# Nanobody substitutions at the surface of a DUF5615 domain

Target, a DUF5615 domain-containing protein from a Thermoproteota archaeon (possibly a single domain of it): MKVLTVGDLGIRGADDEEVLEAAAGLRVPLLSLDVKDFSRLHVSWLNGRMAHFGIILVSTKSLRILGPGGVAARVVEVLGWYRGQTGWVHYV

Starting nanobody (VHH): QVQLVESGGGLVQTGDSLRLSCAASGRLSDIFFLGWFRQAPGKERELVAAIFLFDDSTYYADFAKGRFTISRDNAKNMLYLRMSSLKPEDTAVYYCAAERIGYSSGYNYENLYWGQGTQVTVSS

In silico complex, binder last:
Amino acid sequence: MKVLTVGDLGIRGADDEEVLEAAAGLRVPLLSLDVKDFSRLHVSWLNGRMAHFGIILVSTKSLRILGPGGVAARVVEVLGWYRGQTGWVHYV
Amino acid sequence: QVQLVESGGGLVQTGDSLRLSCAASGRLSDIFFLGWFRQAPGKERELVAAIFLFDDSTYYADFAKGRFTISRDNAKNMLYLRMSSLKPEDTAVYYCAAERIGYSSGYNYENLYWGQGTQVTVSS
Repeated sequence: MKVLTVGDLGIRGADDEEVLEAAAGLRVPLLSLDVKDFSRLHVSWLNGRMAHFGIILVSTKSLRILGPGGVAARVVEVLGWYRGQTGWVHYV
Repeated sequence: QVQLVESGGGLVQTGDSLRLSCAASGRLSDIFFLGWFRQAPGKERELVAAIFLFDDSTYYADFAKGRFTISRDNAKNMLYLRMSSLKPEDTAVYYCAAERIGYSSGYNYENLYWGQGTQVTVSS
């Protein structure tokens, strides 16, 4: 599974747009718990006619219900559904 | 699919307020956001505001912040845009739009659902 998480870059002081730009540069989806900020960023990129390679958003509610293992299983399914596509957003 | 029908446009004066409405129907259960875009003559269509159906949080273009408010009525499947302190540069056709979860919109808006638009004209 090839996906970039906010934690991989956000701890180093990168803002959300920098993280999405990094994921787009690597041509991989972005996985984030920061549902609100990345939903807004998706719309901002759409308005600017820029595309990313996918954003998977995980709410704290979903993480509580499914646990980390359940979330991971859902992420794998989502990645299969959108393989090769750009510009998509999916909630887990 | 999704059908979107705008209303509430018209001719107003600088400084006035106006509320746009959008009736949404069809399959709405997997909509990621509902929003308003506008297109002035000779310009590209641009986002005004969006509301995310997951948590009802909102996003505003810079020119809209402080002047425009997006809201929706879940029971009636209505989307609203209240515009205040209108200026001549707000003159445009305003479009209601929707994006489904998982659909790729790319960079040309081809996968968004659009209404037919409603004209707003702000005179000096």

The site comprised a helical face of the target (V35, K36, S39, R40, H42, V43, S44, L46 and N47), the following loop (R49 to A51), and a segment from helical Y82 through a loop to the strand V89 to Y91. Numbering is sequential along each chain and follows no antibody scheme.

In the starting design, nanobody F32 and F33 of CDR1 lay against the helical face, with F32 also reaching the strand. CDR2 covered the region from target V35 to S44, while CDR3 stretched from the strand to target L46 and the adjacent loop. Framework residues met target N47 and R49.

Each trial was made on the running best and compared with it, and all substitutions were in the nanobody. Every structure and outcome here was predicted by computer, with no laboratory test.

## CDR2 and CDR3 across the helix and strand

Trial 1 made S57->W in CDR2, and the variant ranked far lower than the starting design. The serine had only grazed target K36 and R40. With tryptophan, no reliable binding pose was predicted, so there were no new contacts to examine. The large, rigid indole may not have fitted beside these long basic side chains.

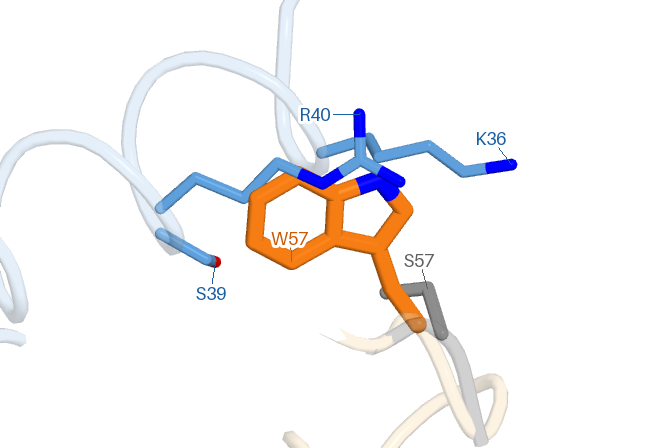
S57->W, overlaid on the earlier design's pose near target K36, S39 and R40, with the old side chain gray, the new one orange and target residues blue. In every panel, a dashed line is a polar contact in that particular model; a bond that most other predictions lack is treated as absent in the text.

In trial 2, G102->A in CDR3 had a large negative predicted effect. The glycine had formed a main-chain hydrogen bond with the backbone of target V89, whereas the alanine variant could not be placed with confidence. Glycine allows close backbone approach and unusual bends, and even a methyl group may have interfered with either.

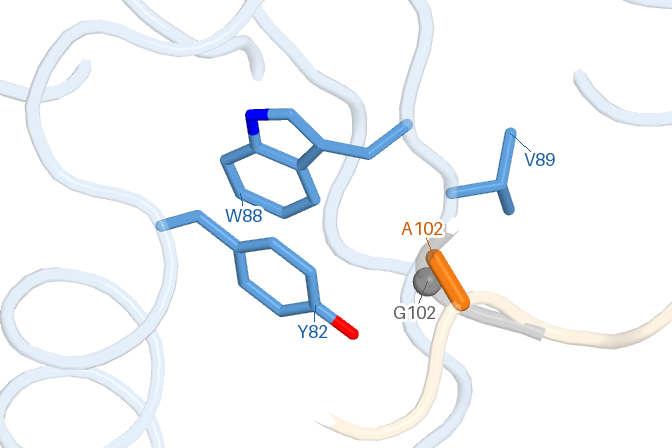
G102->A with target Y82, W88 and V89.

Trial 3 combined F54->Y, D55->E and Y59->M in CDR2 and came out ahead in the prediction. F54 had rested on target V35, S59 and Y91, of which the tyrosine kept only Y91. D55 had scarcely reached target K36, but the longer glutamate lay against it, plausibly a favorable place for an acidic group. At nanobody position 59, methionine retained the tyrosine's packing on target R40 and V43 and gave up S44. No substitution could be credited individually, and all three were carried forward in the new running best.

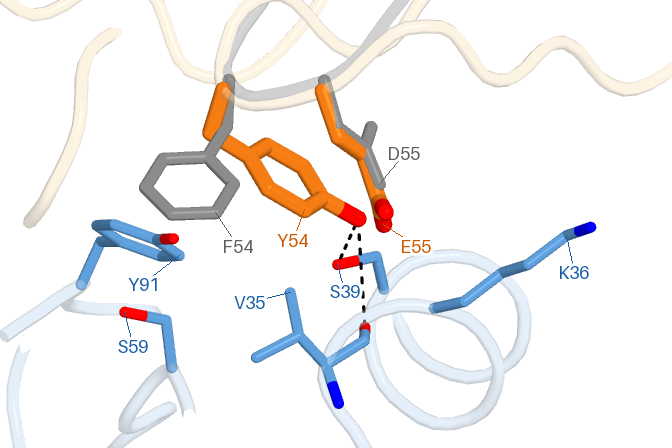
F54->Y and D55->E with target V35, K36, S39, S59 and Y91.

With F52->M in CDR2, trial 4 scored below the running best. The phenyl ring had packed against target S39, R40 and V43, and methionine made only glancing contact with them. Both side chains are hydrophobic, which suggested that the broad, flat shape of the ring mattered on this part of the helix.

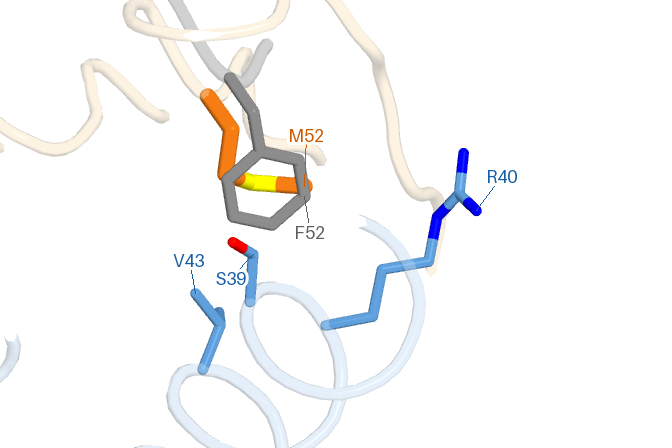
F52->M with target S39, R40 and V43.

Trial 5 introduced L112->F in CDR3 and fell far behind in the prediction. Like the leucine, phenylalanine packed on target L46. However, nanobody F33 lost its own contact with L46, and a new contact between nanobody Y103 and target Q85 evidently did not compensate. The larger ring may have disturbed the hydrophobic cluster around L46.

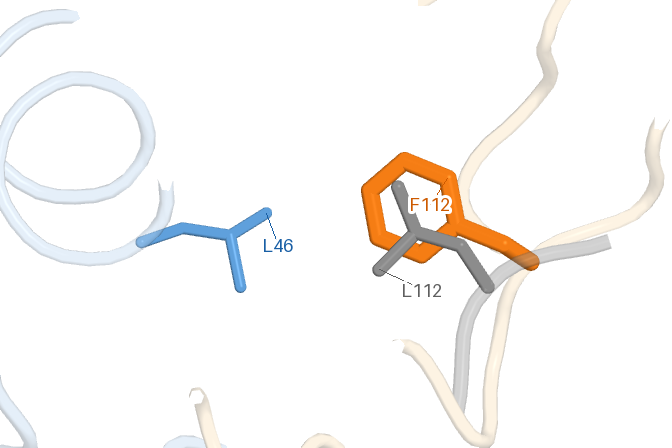
L112->F with target L46.

The CDR3 substitution I101->T, in trial 6, left the ranking essentially unchanged and was not retained. Isoleucine had packed against target H90 and Y91, while the smaller threonine only brushed Y82 and V89. Hydrophobic packing by the isoleucine therefore seemed to contribute little at this strand.

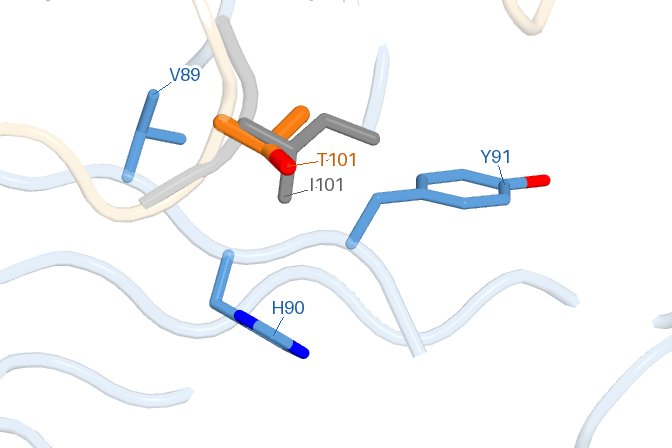
I101->T with target V89, H90 and Y91.

Trial 7, T58->I in CDR2, ranked lower. Both residues formed a hydrogen bond to target R40 through the nanobody backbone, so the contacts did not explain the decline. Threonine and isoleucine are both branched near the main chain, leaving the lost hydroxyl or the added bulk as possible causes.

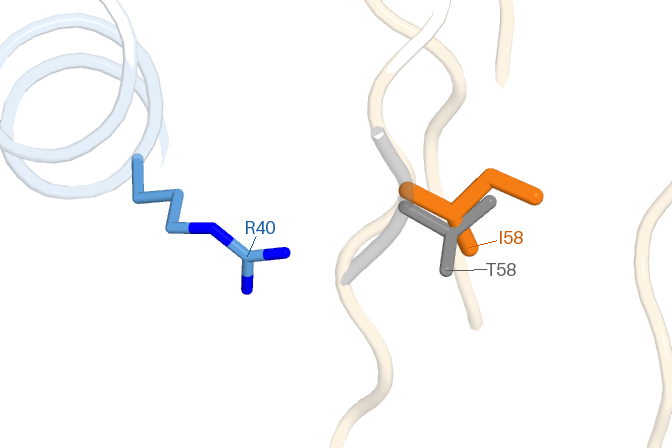
T58->I with target R40.

Trial 8 placed serine in CDR3 with G102->S and scored far below the running best. In this comparison, glycine and serine each made only light contact with target Y82 and H90, but the neighboring nanobody I101 lost its packing on H90. Taken with the alanine result, this suggested that the loop could not accept even a small side chain here, whether polar or nonpolar.

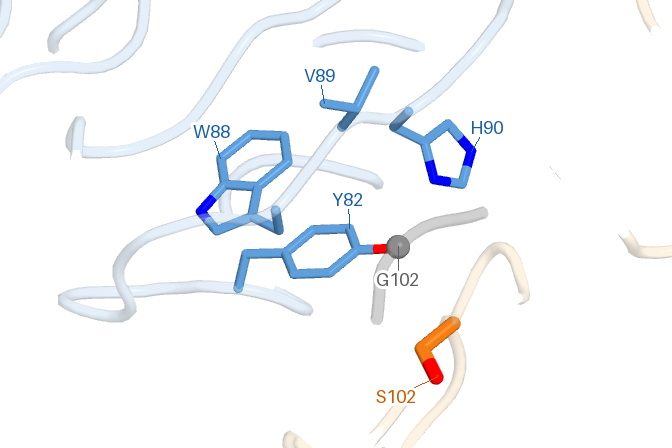
G102->S with target Y82, W88, V89 and H90.

For F52->Y in trial 9, the predicted effect was strongly negative. The phenylalanine had been seated on target S39, R40 and V43, and the tyrosine variant yielded no dependable pose. The added hydroxyl may have lacked room or a hydrogen-bonding partner. Since methionine had also ranked lower, the position appeared to need a close match in shape and polarity.

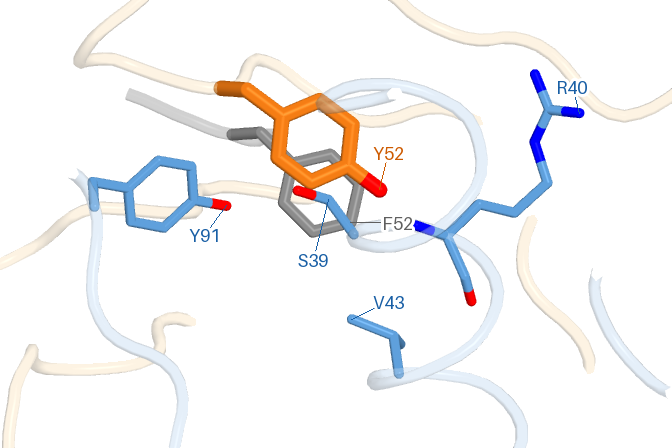
F52->Y with target S39, R40, V43 and Y91.

## CDR3 near target L46 and the adjacent loop

Trial 10 made Y107->F and came out about level with the running best. The tyrosine, which had touched target R49 and A51 in the starting design, had no persistent target contact at this stage. Phenylalanine packed on target A51, but this small nonpolar contact brought no clear predicted benefit, and tyrosine was kept.

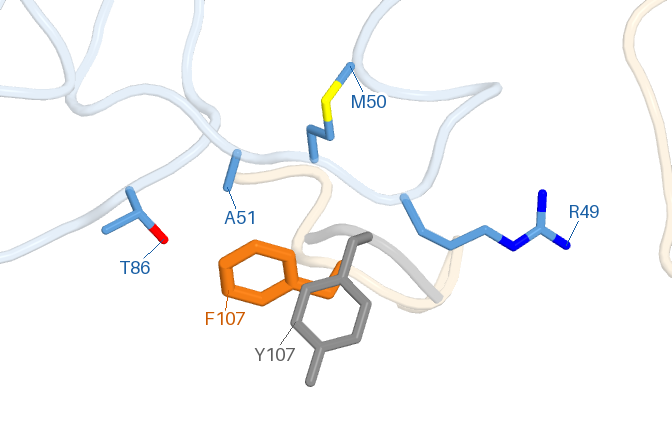
Y107->F with target R49, M50, A51 and T86.

In trial 11, L112->I was neutral in the prediction, and leucine stayed. Isoleucine preserved the packing on target L46. In light of the phenylalanine result, this position seemed to tolerate different branching provided that the side chain remained aliphatic and similar in size.

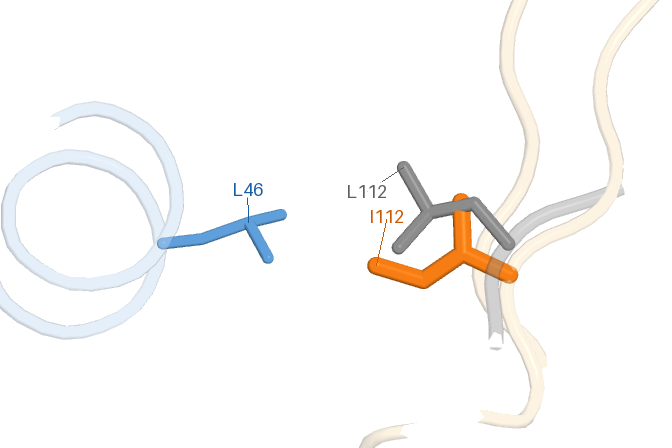
L112->I with target L46.

Trial 12 tested Y109->M, which ranked higher. Although the tyrosine had met target L46 and R49 in the starting design, it had no stable contact in the running best. Methionine packed against target L46 and N47. Its flexible, nonpolar chain probably settled onto the helix more readily than the rigid ring, and the substitution was carried forward.

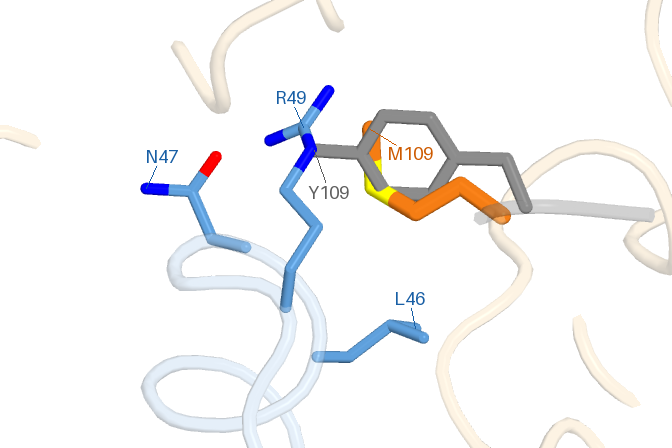
Y109->M with target L46, N47 and R49.

## The target strand and the interface margins

In trial 13, I101->Q had a positive predicted effect. Glutamine maintained the isoleucine's packing on target H90 and added a hydrogen bond to the backbone of target Y91. An exposed strand offers polar main-chain groups that isoleucine cannot satisfy. The glutamine amide appeared to have the reach to engage them, which the shorter threonine had not shown. This variant became the running best.

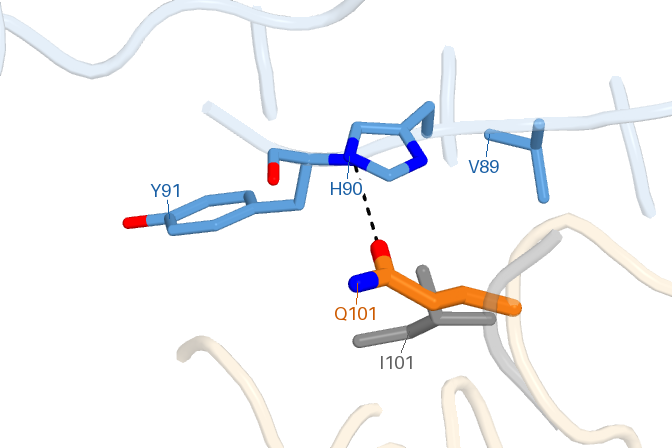
I101->Q with target V89, H90 and Y91.

Trial 14 shortened an acidic CDR3 side chain with E110->D and ranked about the same. Neither residue held a lasting contact with the target, and the charge was conserved. Elsewhere, nanobody S104 gained a hydrogen bond to the backbone of target T86, without a clear effect on the outcome. The substitution was not adopted.

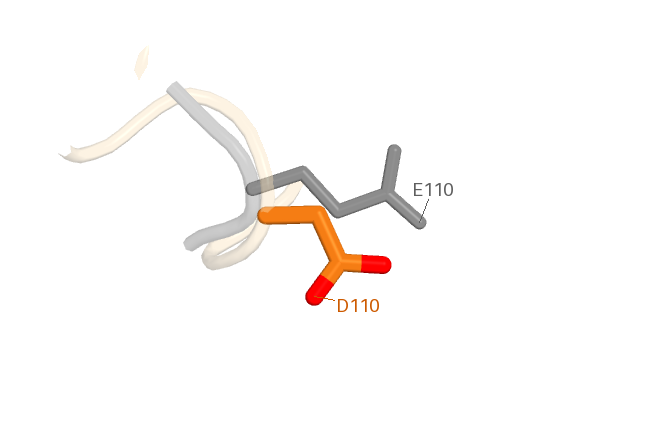
E110->D, with no target residue near enough to be drawn.

Trial 15 combined S57->L in CDR2 with S105->K and G106->F in CDR3, and the net predicted effect was negligible. Leucine extended the packing at nanobody position 57 from target K36 to R40 as well. The lysine lost the serine's faint contact with target T86. The glycine had skimmed target L46, A51, T86 and G87, whereas phenylalanine skimmed only T86.

Contacts also shifted around these positions. Nanobody E55 gained packing on target Y91, and the backbones of nanobody G102 and S104 formed hydrogen bonds to target Y82 and Q85, respectively. In exchange, G102 lost its main-chain bond with target V89, and nanobody Y107 lost its packing on target M50. Gains and losses may have cancelled, and none of the substitutions was kept. Leucine was nevertheless accommodated at position 57 in this combination, where tryptophan alone had not been.

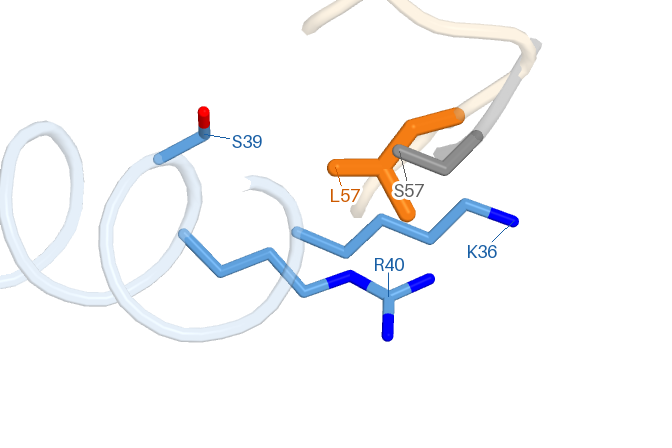
S57->L with target K36, S39 and R40.

N111->G in CDR3, examined in trial 16, scored level with the running best and was set aside. Neither asparagine nor glycine made a consistent target contact. The side chain thus appeared dispensable, and the extra backbone flexibility had no evident predicted cost.

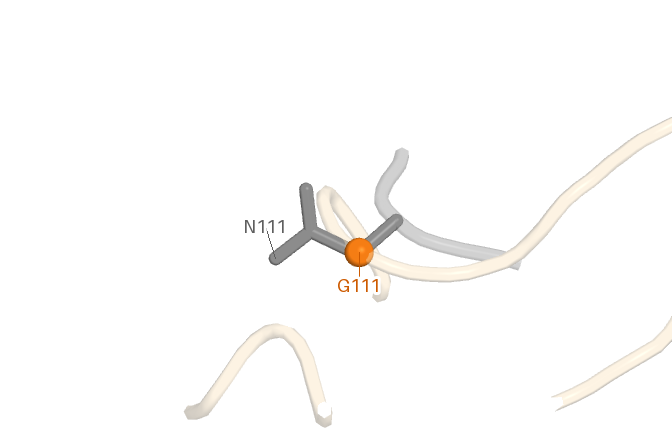
N111->G, with no target residue within drawing range.

Trial 17 made Q101->D and came out behind in the prediction. Aspartate still formed a hydrogen bond to the backbone of target Y91 but no longer packed on H90. New hydrogen bonds from the nanobody G102 backbone to target Y82, and from nanobody S104 to the target T86 backbone, did not offset the change. Glutamine's advantage may have lain in combining the Y91 bond with a longer, uncharged side chain that could lie along H90.

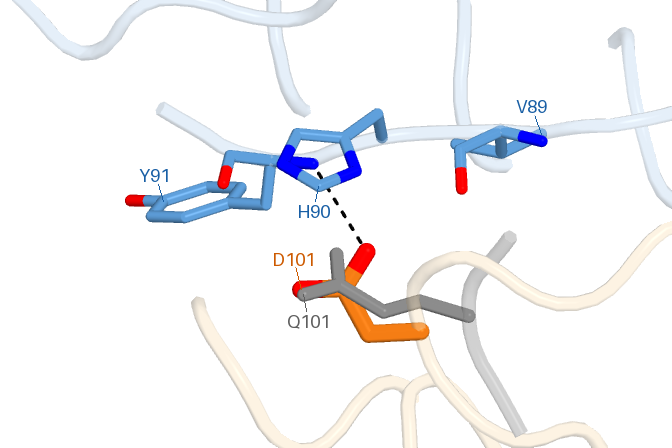
Q101->D with target V89, H90 and Y91.

With Y107->K in CDR3, trial 18 ranked neither clearly higher nor lower, and tyrosine remained. The ring had by now settled on target R49, M50 and A51, while lysine made only marginal contact with R49. The backbone of nanobody G102 also exchanged its hydrogen bond with target V89 for one with Y82. As phenylalanine had been neutral too, packing from position 107 seemed to matter little.

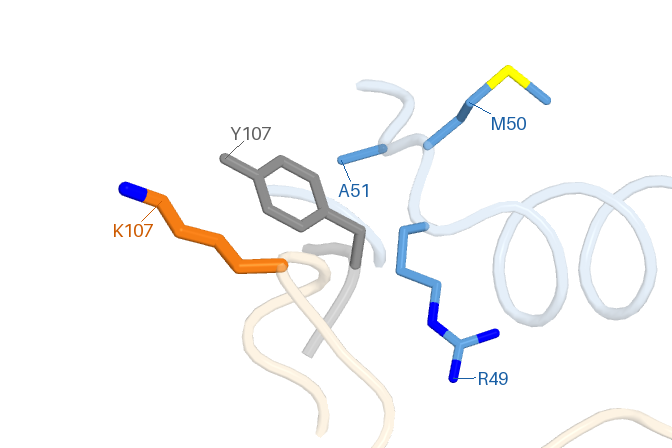
Y107->K with target R49, M50 and A51.

Trial 19 introduced Y54->V in CDR2, with no appreciable predicted effect, and the running best was unchanged. Valine packed on target Y91 as the tyrosine had, although nanobody Q101 lost its contact with H90. An aromatic ring was apparently unnecessary at position 54. The result also cautioned against attributing glutamine's advantage at position 101 to H90 packing alone.

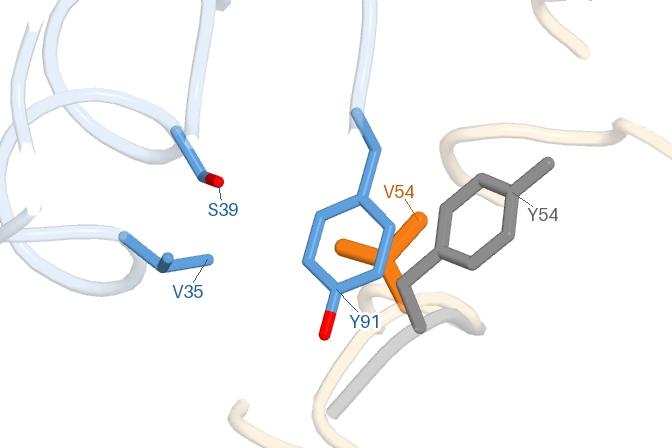
Y54->V with target V35, S39 and Y91.

## The overall interface

The best design was the one from trial 13, carrying F54->Y, D55->E, Y59->M, I101->Q and Y109->M. It ranked far higher than the starting design, and its interface was predicted with confidence.

Final nanobody: QVQLVESGGGLVQTGDSLRLSCAASGRLSDIFFLGWFRQAPGKERELVAAIFLYEDSTMYADFAKGRFTISRDNAKNMLYLRMSSLKPEDTAVYYCAAERQGYSSGYNMENLYWGQGTQVTVSS

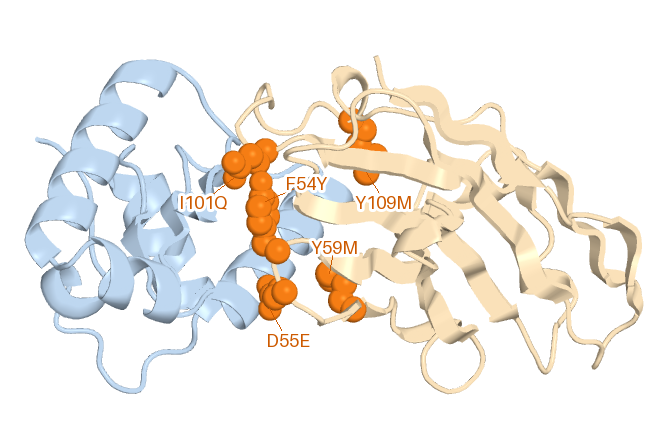
The final complex, with the target pale blue, the nanobody pale orange and the side chains that differ from the start shown as orange spheres.

On the target helix, the predictions favored well-fitted nonpolar side chains. Nanobody F52 covered target S39, R40 and V43, and nanobody M59 lay on R40 and V43. Target L46 was met by nanobody F33, M109 and L112, with methionine preferred to tyrosine at 109 and leucine or isoleucine suitable at 112. Nanobody E55 lay against target V35 and K36, although its value, like that of M59, was seen only in combination.

At the target strand, the predictions favored backbone hydrogen bonding, with glycine at nanobody position 102 pairing with V89 and glutamine at 101 reaching Y91. Other contacts persisted but were never varied: nanobody F32 bridged helix and strand, E99 hydrogen-bonded to target H42, and framework E44 formed a salt bridge with target R49. Framework L47 lay on target V43 and N47.

Nanobody positions 54, 107, 110 and 111 tolerated the replacements tried and appeared less demanding. The predictions argued most strongly against adding a side chain at 102, tyrosine at 52, tryptophan at 57 and phenylalanine at 112, and less strongly against methionine at 52, isoleucine at 58 and aspartate at 101. Overall, they favored snug hydrophobic packing on the helix, together with a glycine and a long, neutral polar side chain at the strand.